The target is an excisionase family DNA-binding protein from Corynebacterium, or possibly one domain of it. The binder is a nanobody of 126 residues, numbered sequentially along the chain rather than by an antibody scheme.

Target sequence: MSKEHRRQERPQRLITQGDAADMLGVSVDTIRRRIADGSIRGFRVGRAVRVCEADAWRLARPIPVTD

Starting nanobody: DVQLVESGGGLVQAGGSLRLSCAASGFTFSNYLMYWGRQAPGKGREWVSGISRKGKSTAYASSVKGRFTISRDNAKNTLYLQMNNLKPEDTALYYCVKTKGRFIPPLNITEDDLYWGQGTQVTVSS

Backbone model:
């Protein structure tokens, strides 16, 4: 296994925390909590932290409920 | 009263295209993420695609990526699914889906959190 935080890497679209908040219908503070708890990967870009768009969709995607 | 009315389904040969529409009413359409789901005969319901409130971000199930395109027109309260290169395994009842609340829980969304339309049938023959 390579370094702890490095896995199989692919290009990922990064969006602002504001864009993620807009997408999920939550506050930016909620997005920051999701970065802190690891639910959404955050990436430092200068002084800002951008978020992985795919991770935001994972949180927004419905999980089917079957009998 | 929330209403989601799907249309545009039909019988089409493999390789063909269809465009589905979902007319939404009874809520402020532009405030909600919208989704397409489907249910094939003998299978459970399957998430197909989602689109963000402003339409800037989209996502697709791997089985349809590259063939289907979700879009929305917030001025017309309408959600769309352009389906190209259709395959027999795409045969299903297709549903427009919305969450009950604007807020997306940080964890799992369950069936009880969703409104599903009545669906439009897509049948793809070989």
């Amino acid at each position: 296994m390579s370094k702890e935080h490095r896995r199989q890497e692919r290009p990922q679209r990064l969006i602002t925390q504001g864009d993620a908040a807009d997408m999920l219908g939550v506050s930016v503070d909620t997005i920051r909590r999701r970065i802190a708890d690891g639910s959404i990967r955050g990436f430092r870009v200068g002084r800002a932290v951008r978020v992985c768009e795919a991770d935001a969709w994972r949180l927004a995607r419905p999980i089917p409920v079957t009998d | 009263d929330v209403q989601l009315v799907e249309s545009g389904g039909g019988l089409v040969q493999a390789g063909g295209s269809l465009r589905l529409s979902c007319a939404a009413s009874g809520f402020t359409f532009s405030n909600y993420l919208m989704y397409w789901g489907r249910q094939a005969p003998g299978k459970g319901r399957e998430w197909v695609s989602g689109i963000s409130r402003k339409g800037k971000s989209t996502a697709y199930a791997s089985s349809v990526k590259g063939r289907f395109t979700i879009s929305r027109d917030n001025a017309k309260n309408t959600l769309y699914l352009q389906m190209n290169n259709l395959k027999p395994e795409d045969t299903a009842l297709y549903y427009c889906v919305k969450t009950k609340g604007r807020f997306i829980p940080p964890l799992n969304i369950t069936e009880d959190d969703l409104y599903w339309g009545q669906g439009t049938q897509v049948t793809v023959s070989s």

The site on the target spans helical residues D19, D22, M23, L24, E53, W57, L59 and A60, along with loop residues G25 and R61 through V65. All structures and binding outcomes here are computed rather than measured, so they may be mistaken. Each variant mutates the nanobody and is compared with the parent sequence, the best design up to that point.

## Variant 1: positions 35 and 57

What happens with Y to G at position 35 and S to V at position 57? In CDR1, Y35 hydrogen bonds to the target's A60 backbone and rests against P62. In CDR2, S57 hydrogen bonds to target E53 and W57.

Result: The variant underperforms in silico, with no reliable binding pose. Both mutations remove a hydroxyl group, so lost hydrogen bonds are a plausible cause.

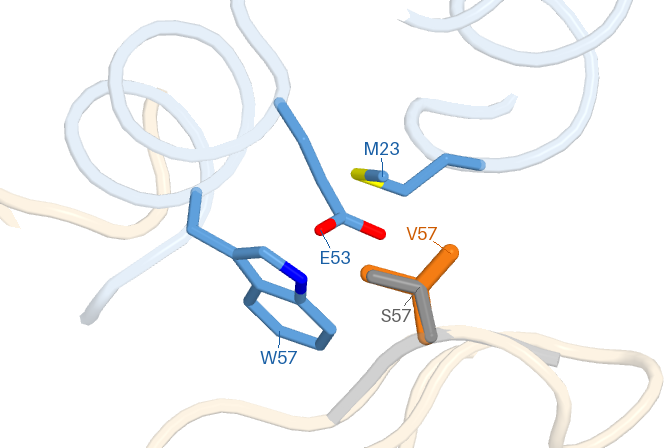
S to V at position 57, overlaid on the parent's pose near target M23, E53 and W57, with the old side chain gray, the new one orange and target residues blue. Here and below, any dashes link polar atoms that lie close in one sampled model; the text counts only contacts that most of the models share.

## Variant 2: positions 35, 53, 109 and 114

How does the parent respond to Y to V at position 35, R to Y at 53, I to M at 109 and L to M at 114? Y35 holds target A60 and P62, and R53 forms a salt bridge with target D22. In CDR3, I109 and L114 both lean on target P62, and I109 makes a backbone hydrogen bond with I63.

Result: This combination is inferior by the score. Its placement is uncertain, and with several contacts disturbed together, no single mutation can be blamed.

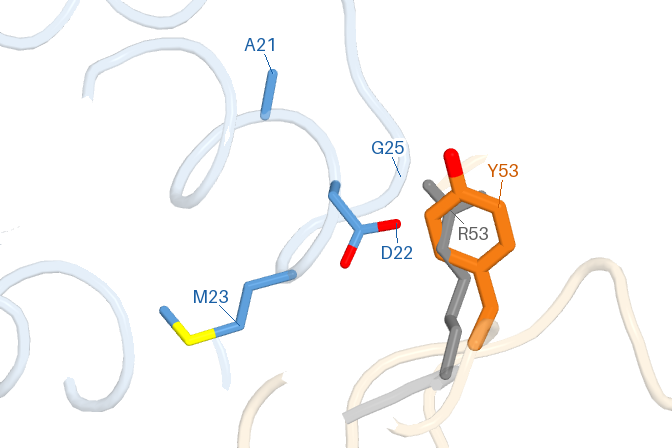
R to Y at position 53, with target A21, D22, M23 and G25.

## Variant 3: positions 33 and 58

What about L to N at position 33 and T to W at position 58? L33 sits against target M23, while T58 only grazes target W57.

Result: The score is about level with the parent's, and the parent stays. The variant has no dependable pose, so the tie says little about what either position tolerates.

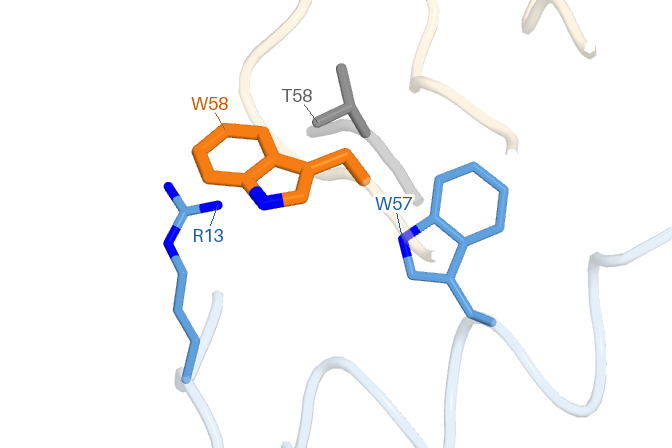
T to W at position 58, with target R13 and W57.

## Variant 4: positions 33 and 50

What follows from L to F at position 33 and G to S at position 50? L33 contacts target M23, and G50 lies at the edge of target W57.

Result: The pair underperforms in silico, and its docking is unresolved. Both side chains grow, which may crowd this surface.

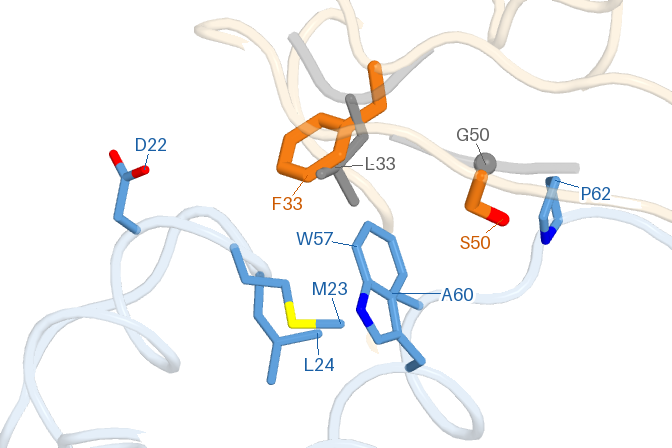
L to F at position 33 and G to S at 50, with target D22, M23, L24, W57, A60 and P62.

## Variant 5: positions 53 and 109

What do R to Q at position 53 and I to V at position 109 do? R53 grips target D22 through a salt bridge and a hydrogen bond to its backbone. I109 touches target P62 and pairs with the I63 backbone.

Result: The variant is superior by the score and becomes the parent sequence. Q53 only brushes target D22 and M23, while V109 keeps P62 but drops the I63 hydrogen bond. These thinner contacts do not explain the gain, though they suggest the D22 salt bridge is dispensable.

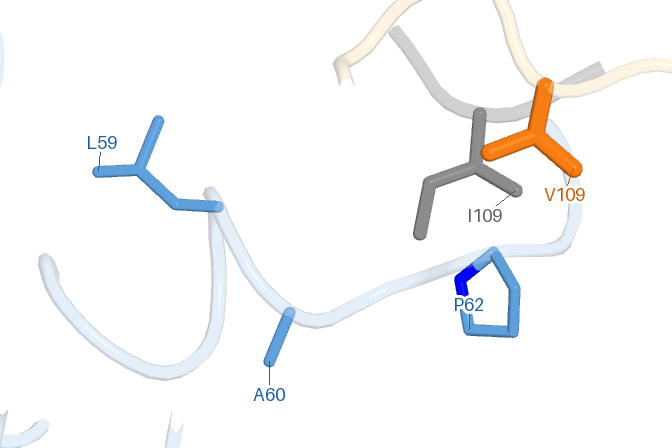
I to V at position 109, with target L59, A60 and P62.

## Variant 6: positions 57 and 104

How do S to F at position 57 and I to G at position 104 fare? S57 hydrogen bonds to target E53 and W57. I104 nestles against target L24 and A60 and bonds to the L24 backbone.

Result: They underperform by a wide margin in silico, leaving no trustworthy pose. Phenylalanine puts bulk where a small polar group fitted, and glycine removes a hydrophobic contact. Either could be responsible.

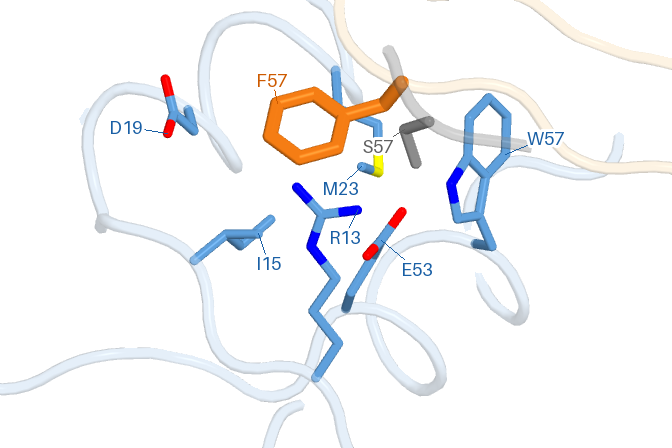
S to F at position 57, with target R13, I15, D19, M23, E53 and W57.

## Variant 7: positions 53 and 107

What if Q to R at position 53 is paired with L to G at position 107? Q53 lightly touches target D22 and M23, and L107 has no stable contact.

Result: By the score, this variant is inferior. R53 recovers its contact and backbone hydrogen bond with target D22, but not the salt bridge, and G107 skims target L59. The added contacts do not account for the decline.

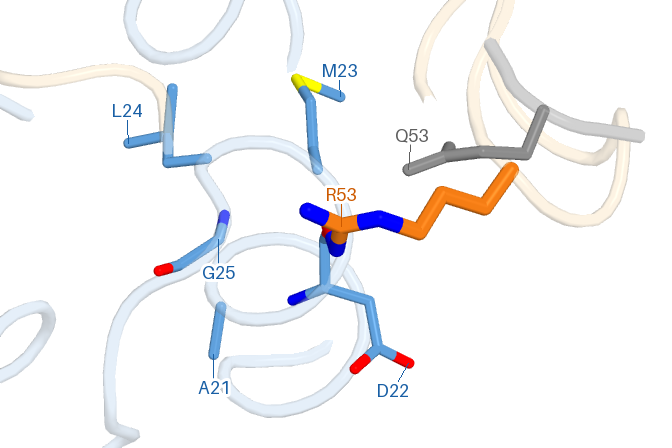
Q to R at position 53, with target A21, D22, M23, L24 and G25.

## Variant 8: positions 52, 54, 104 and 111

What comes of S to M at position 52, K to S at 54, I to V at 104 and E to F at 111? S52 grazes target W57, and I104 contacts target L24 and A60. Neither K54 nor E111 engages the target consistently in this parent.

Result: The variant strongly outperforms in silico, and all four mutations carry forward. The pose shifts. M52 lies against target D19 and M23, while F111 covers target P62 and I63 and bonds to the I63 backbone. S54 and V104 make no lasting contact, and Q53 gains a hydrogen bond to the target's D22 backbone. New nonpolar packing at both ends of the site probably helps, though no mutation is isolated.

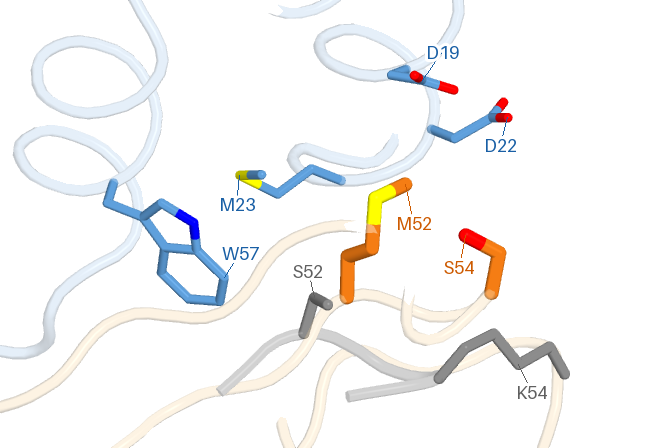
S to M at position 52 and K to S at 54, with target D19, D22, M23 and W57.

## Variant 9: positions 33 and 52

Where do L to G at position 33 and M to R at position 52 lead? L33 now touches target M23 and W57, and M52 touches target D19 and M23.

Result: The design is far inferior by the score and cannot be placed with confidence. Removing one hydrophobic side chain and putting a charge on the other likely spoils the packing around target M23.

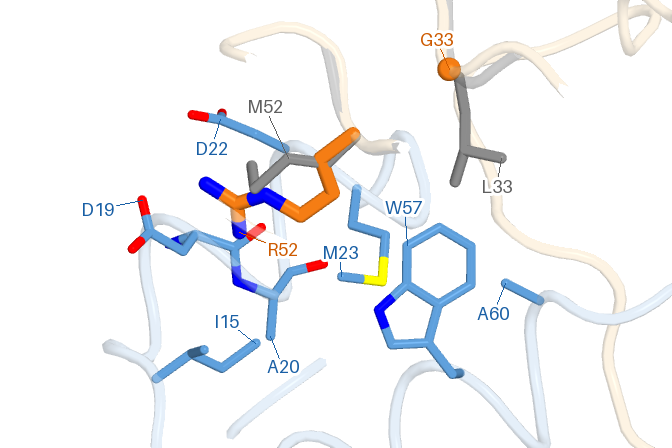
M to R at position 52 and L to G at 33, overlaid on the parent's pose near target I15, D19, A20, D22, M23, W57 and A60.

## Variant 10: positions 35 and 58

What is the effect of Y to L at position 35 and T to K at position 58? Y35 bonds to the target's A60 backbone and contacts P62. T58 is marginal, near target E53 and W57.

Result: In silico, the variant underperforms badly. L35 still reaches target P62 but cannot make the hydrogen bond, K58 stays marginal, and nanobody N108 loses target I63. The missing tyrosine hydroxyl is the likeliest cause, consistent with the earlier glycine and valine variants.

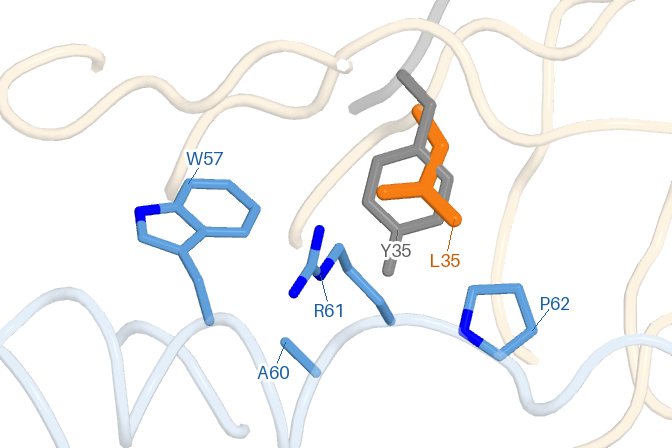
Y to L at position 35, with target W57, A60, R61 and P62.

## Variant 11: positions 51, 107, 110 and 111

What changes with I to S at position 51, L to I at 107, T to I at 110 and F to L at 111? I51 and L107 skim target W57 and L59, respectively. T110 contacts target V65, and F111 holds target P62 and I63.

Result: This set is much inferior by the score. S51 and I107 remain peripheral, I110 leaves target V65, and L111 keeps only P62. Backbone hydrogen bonds from positions 109 and 111 to target I63 disappear, suggesting that CDR3 has loosened from the target loop.

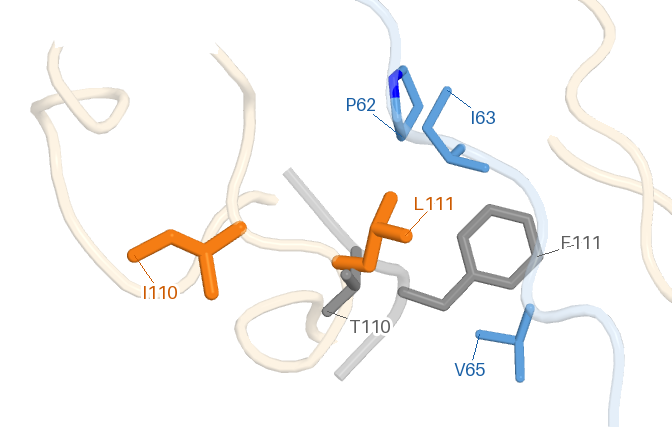
F to L at position 111 and T to I at 110, with target P62, I63 and V65.

## Variant 12: positions 52 and 109

How does the design take M to S at position 52 and V to I at position 109? M52 rests on target D19 and M23. V109 touches target P62 and, in this parent, bonds to the I63 backbone.

Result: It underperforms sharply in silico. I109 preserves valine's contacts, but S52 merely grazes target W57. Nanobody K56 loses its salt bridge to target D19, and F111 its packing on I63. The loss of methionine seems the stronger suspect.

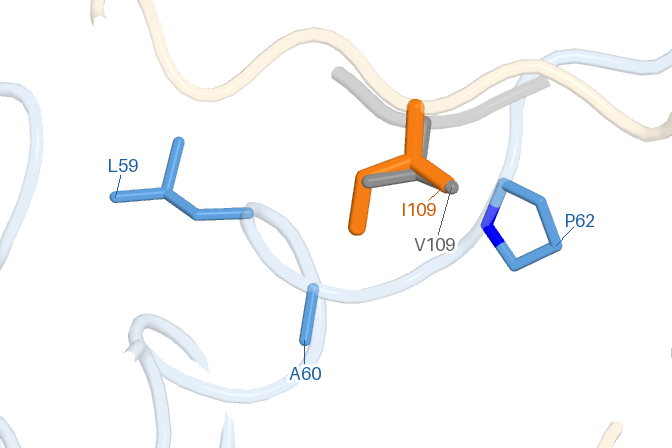
V to I at position 109, with target L59, A60 and P62.

## Variant 13: positions 56 and 107

What do K to Q at position 56 and L to Y at position 107 bring? K56 forms a salt bridge with target D19, while L107 just reaches target L59.

Result: The score marks this variant as far inferior. Neutral Q56 only brushes target D19 and E53, and Y107 finds no regular partner. The acidic patch probably favors a positive charge, although tyrosine may add its own cost.

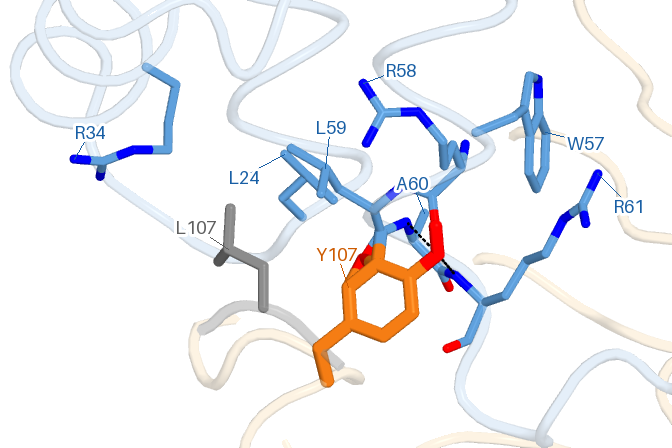
L to Y at position 107, with target L24, R34, W57, R58, L59, A60 and R61.

## Variant 14: positions 107 and 111

What about L to G at position 107 with F to E at position 111? L107 has a faint contact with target L59. F111 lies across target P62 and I63 and pairs with the I63 backbone.

Result: The variant underperforms heavily in silico. G107 gains a backbone hydrogen bond with target L59, and V104 gains one with L24, but E111 only grazes target V65. Charged glutamate is probably a poor replacement for a ring on this nonpolar loop.

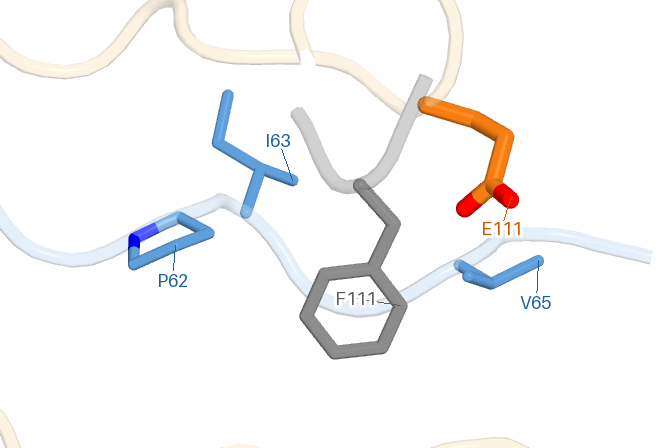
F to E at position 111, with target P62, I63 and V65.

## Variant 15: positions 99 and 108

How do T to L at position 99 and N to G at position 108 compare with the parent? T99 has no persistent target contact, and N108 leans on target I63.

Result: The pair outperforms in silico, giving a new parent sequence. L99 stays off the target and G108 skims target L59. Nanobody V104 now meets target L24 and L59 and bonds to the L24 backbone, while F103 leaves L24 and A60. The benefit may be indirect, with glycine's flexibility or leucine's bulk letting CDR3 settle differently.

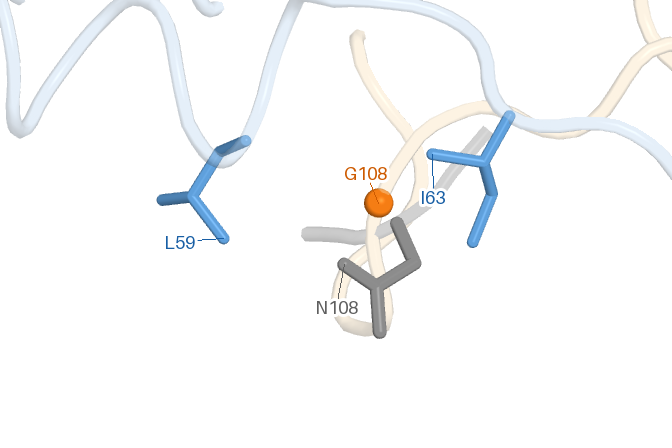
N to G at position 108, with target L59 and I63.

## Variant 16: positions 52, 53, 104 and 111

What happens with M to S at position 52, Q to R at 53, V to I at 104 and F to E at 111? M52 contacts target D19 and M23, and Q53 bonds to the target's D22 and M23 backbone. V104 touches target L24, L59 and A60, and F111 spans P62 through P64.

Result: These reversions are far inferior by the score. R53 restores the salt bridge to target D22, but S52 loses D19, I104 loses L59, and E111 contacts only V65. The salt bridge apparently cannot offset the lost packing.

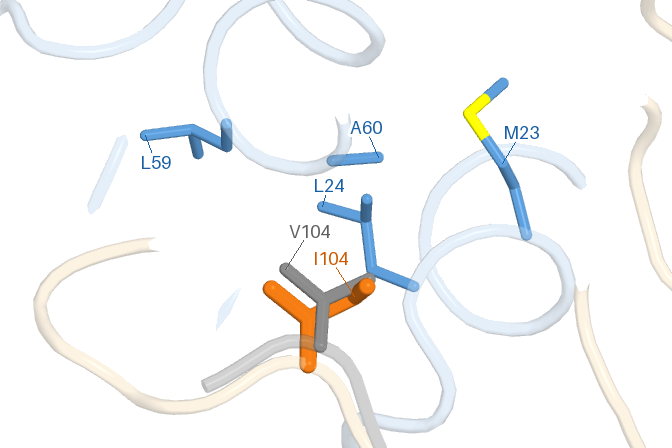
V to I at position 104, with target M23, L24, L59 and A60.

## Variant 17: positions 51 and 52

What follows from I to L at position 51 and M to I at position 52? I51 sits at the fringe of target W57, and M52 contacts target D19 and M23.

Result: In silico, the variant underperforms by a large margin. L51 stays at the fringe, while I52 touches target M23 and W57 but misses D19. Nanobody K56 loses its D19 salt bridge, and Q53 its M23 hydrogen bond. Methionine's long, unbranched shape may matter as much as its hydrophobicity.

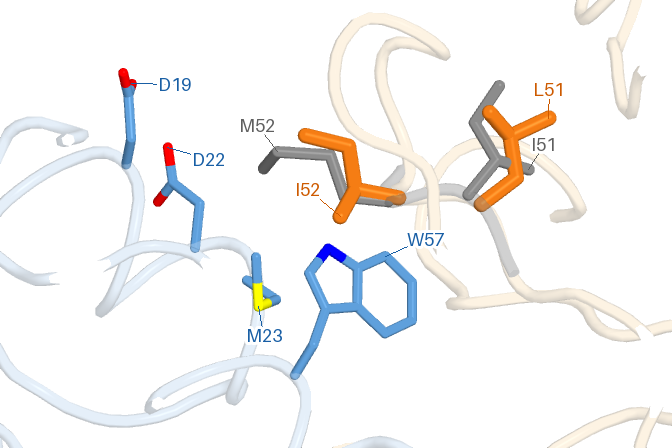
M to I at position 52 and I to L at 51, with target D19, D22, M23 and W57.

## The resulting design

The best design is variant 15, which also carries the mutations of variants 5 and 8. It is far superior to the starting nanobody by the score, and its predicted interface is confident.

Final nanobody: DVQLVESGGGLVQAGGSLRLSCAASGFTFSNYLMYWGRQAPGKGREWVSGIMQSGKSTAYASSVKGRFTISRDNAKNTLYLQMNNLKPEDTALYYCVKLKGRFVPPLGVTFDDLYWGQGTQVTVSS

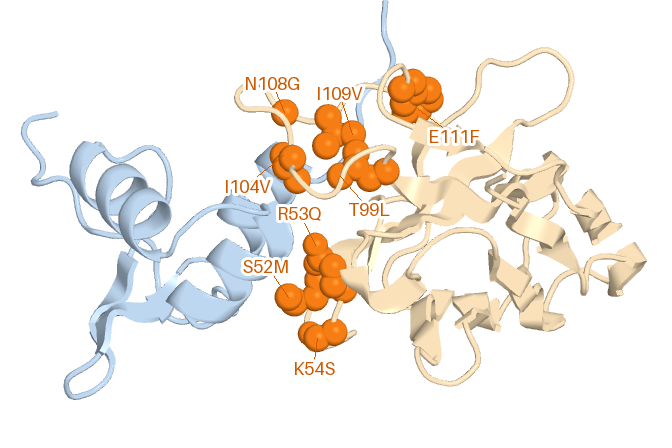
The whole final complex, with the target pale blue, the nanobody pale orange and side chains that differ from the start as orange spheres.

## What this target wants

Around target D19, D22 and M23, the predictions favor a long, flexible methionine at nanobody position 52, a neutral hydrogen bonder such as glutamine at 53, and a positive lysine at 56. Near target E53 and W57, they favor keeping the small, polar S57, with L33 and A59 providing nonpolar contact.

Along target L59 through V65, the modelled interface combines hydrophobic packing with hydrogen bonds to the backbone. Nanobody Y35 supplies both, F111 lays an aromatic ring on the loop, and W47 and L114 help cover target P62. Compact valines at 104 and 109 fit here, supported by the pairing of L99 and G108.

The predictions argue against removing the hydroxyl at 35 or 57, neutralizing 56, putting serine, arginine or isoleucine at 52, or replacing F111 with leucine or glutamate. Every variant changes several residues, so these preferences remain inferences from combinations.